Substitutions in a nanobody directed at a Holliday junction resolvase

The target was a Holliday junction resolvase, or possibly one domain of it. Its site comprised a strand near the C-terminus, a helix and neighbouring loops.

Target sequence: MDRKNYDGPFFDDCIKVEVIFYMKAPKTLSKEPTQRSKDKTIQIYQNFVRELIWHAKKPDIDNLIKAVFDSISDAGYDRIQKSGIVWSDDNIVCDLRAKKKYSQNPRIKVRIEEIDR

Starting nanobody sequence: QVKLEESGGGLVQAGGSLRLSCAASERPSGRAAFAWFRQAPGAEREFVAVIEWRGGSTYYADSVKGRFTISRDNAKVTVYLQMNNLKREDTAVYFCAVFIIETRPGVIETDIYWGQGTQVTVSS

Folding the sequences together gives this model.
């Protein structure tokens, strides 16, 4: 999408960025319980399905944040302006929150929002 | 849930051509963009090309402009990267990504799905 057809926001003042890394789970977590499973196993699986289980393994979250910012900055700022995701420079990210969790649906969710002054 | 499967990588001689494919497990709903990125050993991942899914608008990194073409097949839910006149510096793992995009006044929300990557090696 080129600049003339872009109708979403362009961010050039302070923004909040929230990133959730939804990581693929190992079989020990993603395997569906049976009727013979212990109650604790069932509870853990239910929490996994609700995306409530923290990912405390490699890769490190700071490396993931850098990769996302590079992707948004390269394809997102200059190139995603044509496709609808834009900001002017990483230095306007004034509030950054990141989480790393297991999910049945591995993906990266990014929310970009203006900060009111 | 969107899964991306890249294919078409391999060994090719400098000056040659290769076509990469990225098949999506389901059709994106709403606004979406598909992109190719690449990462050479010891380097940071870099943007290669992007195509807006519905409108078909494209954009390319300067290093590949004129040599690479991104395209889509709507029926197969597949995105292609045609790479011509390949150079040694094009050697990298190529990744497909899809950005599922929702915008509102003052807010952008994006789900990003990545493929596993496919190796492209350009020999002299």
């Amino acid at each position: 999408m080129d600049r003339k057809n872009y109708d979403g926001p362009f961010f050039d003042d302070c923004i909040k960025v929230e990133v959730i890394f939804y990581m693929k789970a190992p079989k020990t977590l993603s395997k569906e319980p049976t009727q013979r499973s212990k109650d604790k196993t069932i509870q853990i699986y239910q929490n996994f399905v609700r995306e409530l289980i923290w990912h405390a393994k490699k890769p490190d979250i700071d490396n993931l944040i850098k990769a996302v910012f590079d992707s948004i900055s390269d394809a997102g700022y200059d190139r995603i302006q044509k496709s609808g995701i834009v900001w002017s420079d990483d230095n306007i990210v004034c509030d950054l929150r990141a989480k790393k969790k297991y999910s049945q649906n591995p993906r990266i969710k990014v929310r970009i929002e203006e900060i009111d002054r | 849930q969107v899964k991306l499967e890249e294919s078409g990588g391999g060994l090719v001689q400098a000056g040659g051509s290769l076509r990469l494919s990225c098949a999506a497990s389901e059709r994106p709903s709403g606004r979406a963009a598909f992109a190719w990125f690449r990462q050479a050993p010891g380097a940071e991942r870099e943007f290669v090309a992007v195509i807006e899914w519905r409108g078909g608008s494209t954009y390319y990194a300067d290093s590949v402009k004129g040599r690479f073409t991104i395209s889509r097949d709507n029926a197969k839910v597949t995105v292609y990267l045609q790479m011509n006149n390949l150079k040694r510096e094009d050697t990298a793992v190529y990744f497909c990504a899809v950005f599922i995009i929702e915008t509102r006044p003052g807010v952008i929300e994006t789900d990003i799905y990545w493929g596993q990557g496919t190796q492209v090696t350009v020999s002299s």

Residues are numbered sequentially along each chain, not by an antibody scheme. All structures and effects on binding were computed, not measured.

At the start, binder CDR3 residues G106, I108, T110 and I112 formed backbone hydrogen bonds along target residues I108 to E114, while framework residues F37 and F47 rested on the helix region. Each variant was made from, and compared with, the best design so far, called the template.

(1) V107P was predicted to bind far more weakly than the template. The CDR3 valine had packed against target R111 and E113, whereas the variant could not be placed with confidence. Proline restricts the backbone and probably distorted the segment that pairs with the target strand.

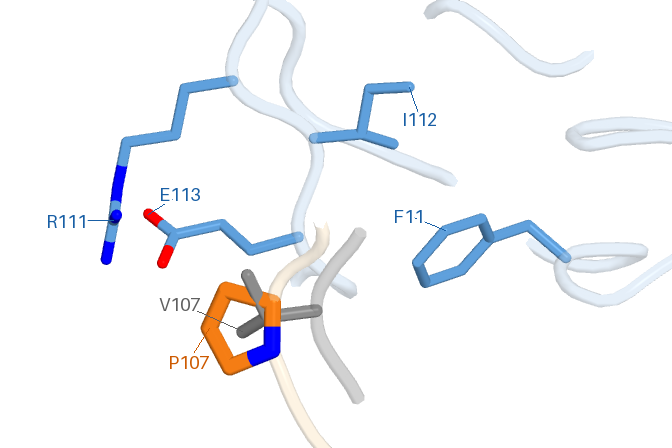
V107P near target F11, R111, I112 and E113, with the old side chain gray, the new one orange and target residues blue. These views use one predicted model apiece and draw its polar contacts as dashes; the text follows the consensus of the predictions, so the two can differ.

(2) The sequence containing F99I and I108L, both in CDR3, bound more loosely in the model. F99 had grazed target I85, and isoleucine made no stable contact. L108 kept the backbone bond and the contact with target F11, but exchanged target P9 and I85 for I112. Either substitution could have been responsible.

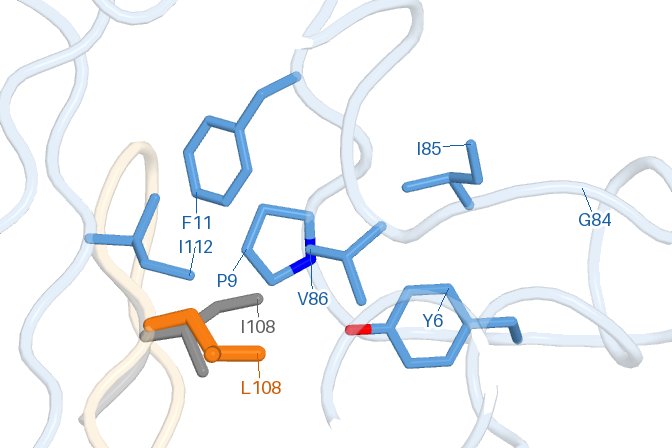
I108L among target Y6, P9, F11, G84, I85, V86 and I112.

(3) With R104V, the binder was expected to rank alongside the template. The CDR3 arginine had lain close to the like charge of target R111, and valine only brushed target P9. Any repulsion thus appeared to have cost little.

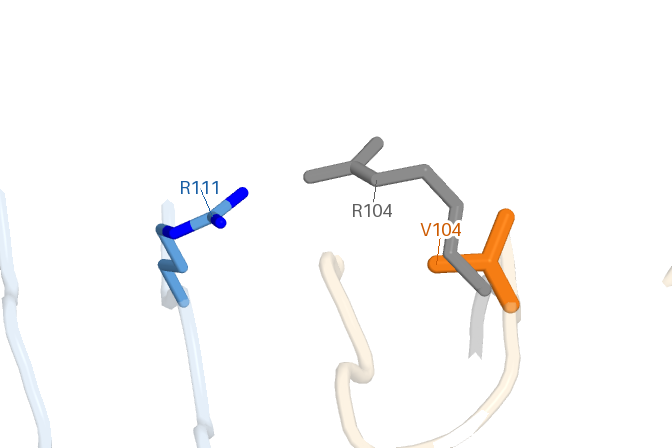
R104V beside target R111.

(4) With T103R and I108L, the modelled hold on the target was essentially unchanged. CDR3 residue 103 gave up packing on target G8 and P9 and hydrogen-bonded to the backbone of P9 and G84. L108 contacted target F11, G84, I85 and I112. This cast suspicion on F99I in variant 2, although R103 may have offset a cost of leucine.

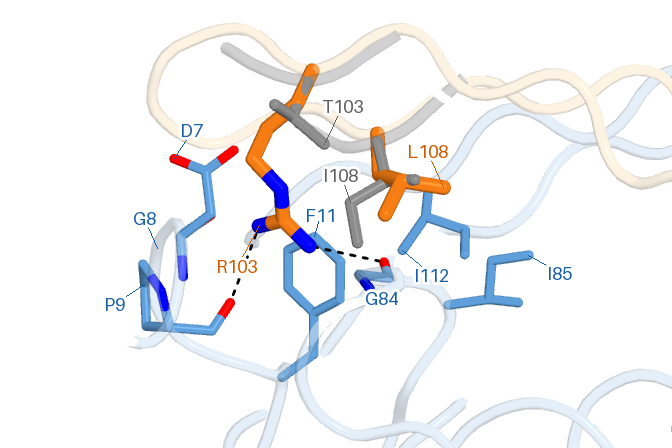
T103R and I108L with target D7, G8, P9, F11, G84, I85 and I112.

(5) S57R with T103I made the predicted interaction neither stronger nor weaker. CDR2 residue 57 had no lasting contact before or after. I103 lay against target G8 and P9 as threonine had, suggesting that the hydroxyl was dispensable.

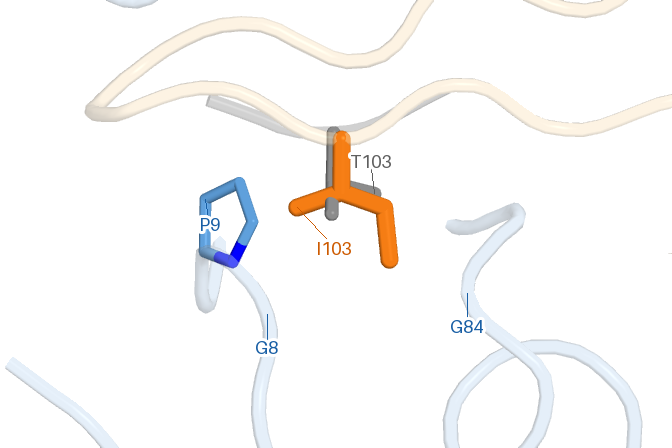
T103I next to target G8, P9 and G84.

(6) Introducing V107T left the computed affinity about the same. Threonine still packed on target E113, though no longer on R111. It shares valine's branched, strand-favoring shape, which may explain why it was tolerated where proline was not.

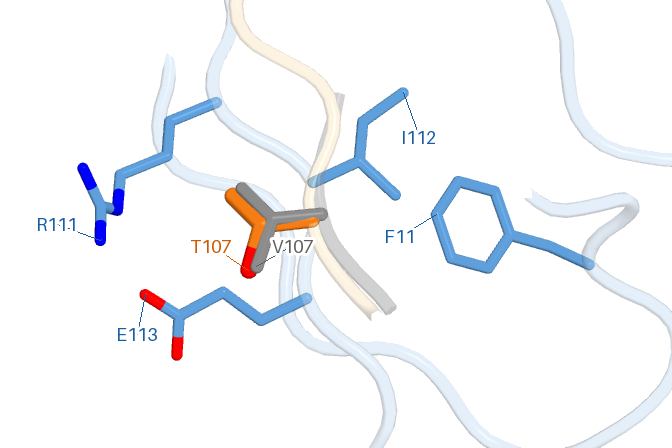
V107T with target F11, R111, I112 and E113.

(7) The variant with S57H and E109Q was predicted to bind about as strongly as the template. Residue 57 again made no steady contact. In CDR3, Q109 replaced a salt bridge to target R111 with a hydrogen bond, and binder D111 lost its bridge to target R107. Neither ion pair seemed essential.

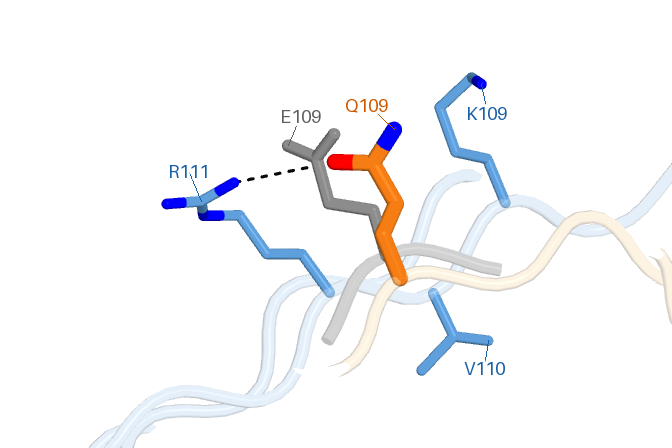
E109Q facing target K109, V110 and R111.

(8) The sequence containing G106E and D111G was modelled as binding much more loosely. G106 had formed a backbone bond with target E114, and D111 salt bridges with target R107 and K109, but the variant had no reliable binding mode. An acid near target E113 and E114 may have been repelled, while glycine removed the bridges and may have loosened the strand. These effects were not separated.

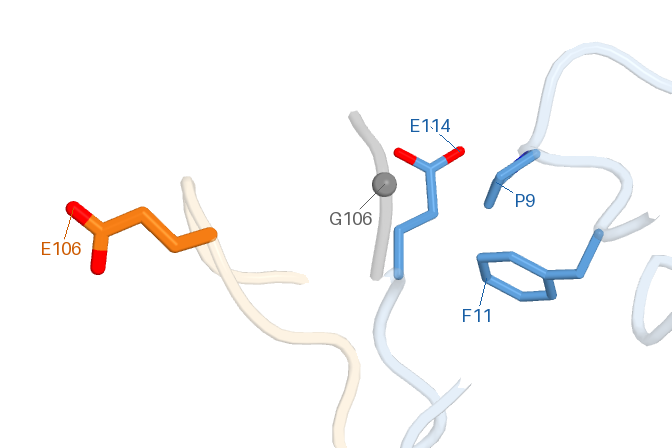
G106E near target P9, F11 and E114, with the variant laid onto the earlier design's pose.

(9) With Y113S, the binder fell far below the template in predicted binding. This CDR3 tyrosine had hydrogen-bonded to target N105 and packed on R107, which serine scarcely reached. Binder D111 also lost both salt bridges. The ring probably anchored this end of the paired segment.

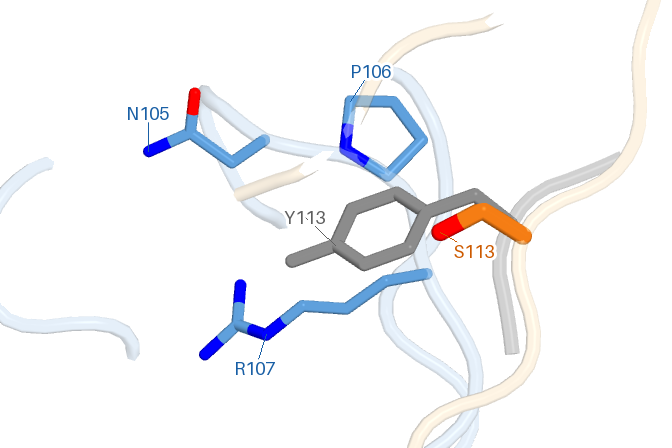
Y113S beside target N105, P106 and R107.

(10) With I101T and G106W, the computed hold stayed about level. CDR3 residue 101 lost its packing on target I85 and only grazed Q81. W106 lay against target E114 in place of the backbone bond, indicating that position 106 could accept bulk.

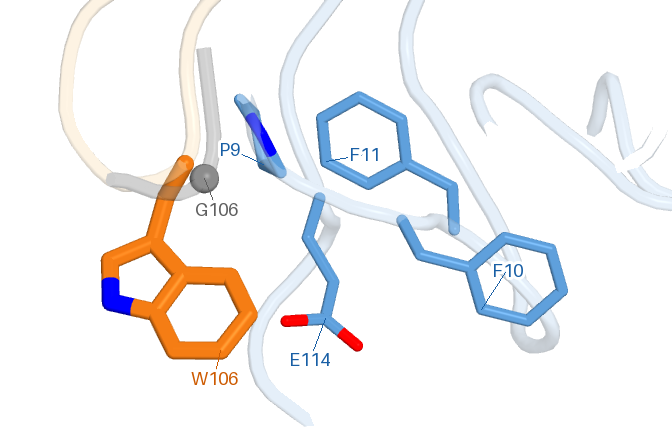
G106W with target P9, F10, F11 and E114.

(11) F99V with G106D made the predicted interaction much weaker. V99 packed on target S83 instead of grazing I85. D106 lost the backbone bond and made only marginal contact with target F11 and I112 to E114. Charge repulsion would fit variant 8 and loss of the ring would fit variant 2, but neither was isolated.

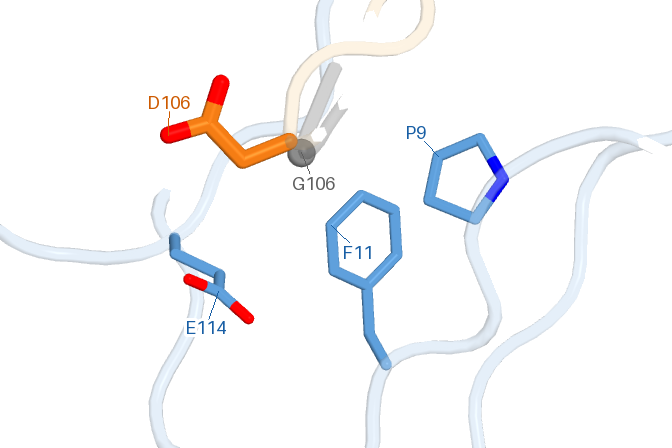
G106D near target P9, F11 and E114.

(12) Introducing G106P and T110V raised the predicted affinity, and this variant became the template. P106 packed on target E113 instead of bonding to E114. Binder V110 kept its backbone bond to target V110 but lost contact with I85. The binder shifted, bringing its F99 onto target S71 and A75 and giving its E109 another salt bridge, to target K109. Proline may have stiffened the loop and valine favored the strand, though their contributions could not be distinguished.

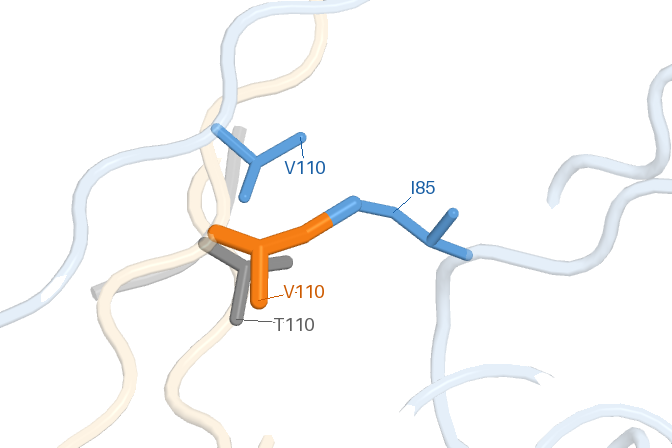
T110V with target I85 and V110.

(13) The variant with F99Y and E109I was expected to bind about as strongly as the new template. Y99 remained on target S71 and A75, lost I72 and hydrogen-bonded to the S71 backbone. I109 gave up both salt bridges but still packed on target R111. The retained ring and packing apparently sufficed, unless gains and losses cancelled.

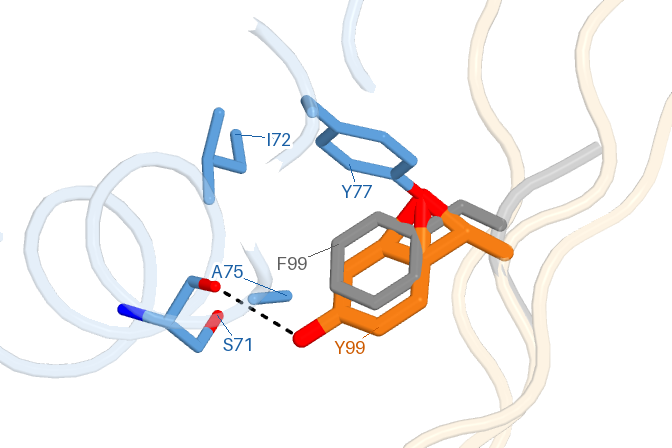
F99Y against target S71, I72, A75 and Y77.

(14) The sequence containing I108A bound with similar tightness in the model. Alanine lost target P9 and I85 but kept F11 and the backbone bond to target I112, while binder T103 regained P9. A large hydrophobic side chain seemed unnecessary here.

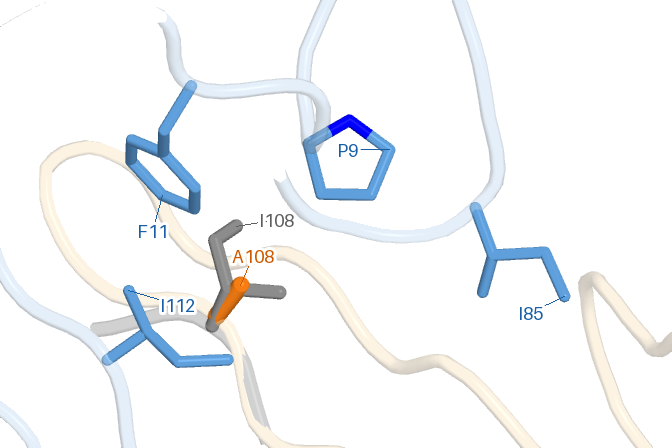
I108A among target P9, F11, I85 and I112.

(15) With I108T, the binder ranked above the template in predicted binding and replaced it. Threonine lost target I85 but retained P9, F11 and the backbone bond, and binder V110 gained contact with target V86. A compact branched residue may have fitted better than isoleucine while filling more space than alanine, although the contacts did not fully explain the gain.

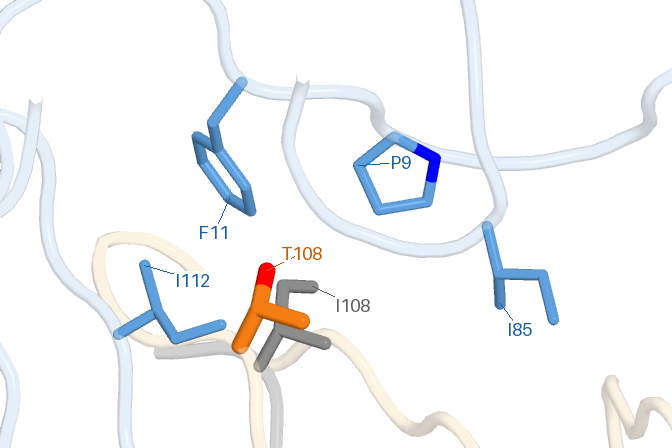
I108T among target P9, F11, I85 and I112.

(16) With P28F and A33F, both in CDR1, the modelled hold tightened, and both were retained. Residue 28 had no stable target contact in either form. A33 had packed on target I85, and phenylalanine also reached Y6. That added hydrophobic contact was the likelier cause, but an indirect effect of P28F was not excluded.

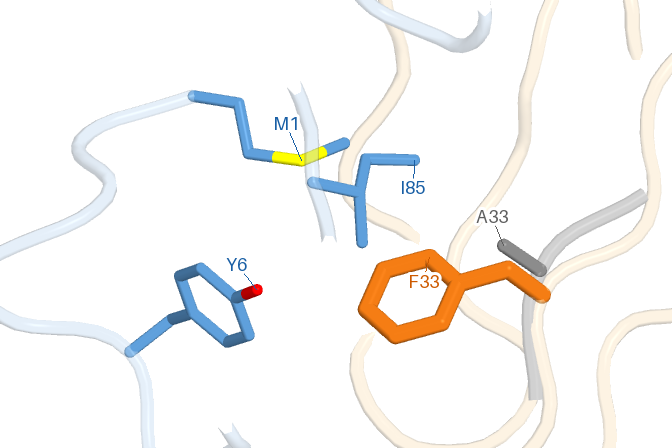
A33F with target M1, Y6 and I85.

Variant 16 was the best design overall. It carried P28F, A33F, G106P, I108T and T110V and was predicted to bind far better than the start, with a confidently modelled interface.

Final sequence: QVKLEESGGGLVQAGGSLRLSCAASERFSGRAFFAWFRQAPGAEREFVAVIEWRGGSTYYADSVKGRFTISRDNAKVTVYLQMNNLKREDTAVYFCAVFIIETRPPVTEVDIYWGQGTQVTVSS

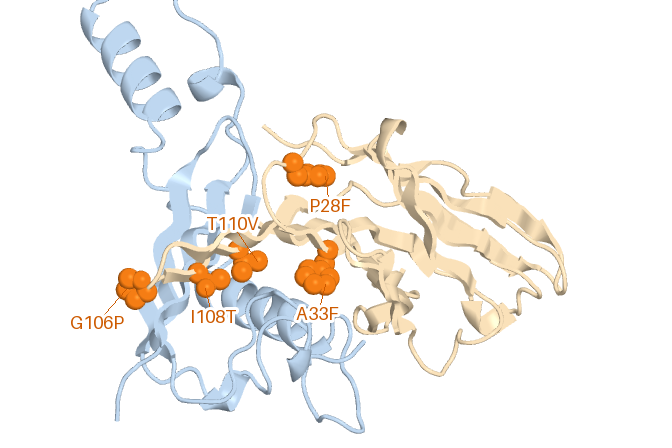
The final complex, with the target pale blue, the binder pale orange and side chains that differ from the start as orange spheres.

The predictions favored a CDR3 that paired with the target strand through the backbone of binder residues 108, 110 and 112. Along it they favored an uncharged residue at 106, a branched one at 107, threonine at 108 against target P9 and F11, and valine at 110, which was tested only together with P106. Tyrosine was favored at 113, against target N105 and R107. Aromatic binder residues covered the rest of the site, with F99 on target I72 and A75, F33 on Y6 and I85, and the unvaried F37, F47 and Y59 on the helix and following loop. Binder positions 57, 103, 104 and 109 were tolerant.

The predictions argued most directly against proline at binder position 107 and serine at 113. Acids at 106, aliphatic residues at 99 and glycine at 111 also appeared unfavorable, though each was tested only alongside another substitution.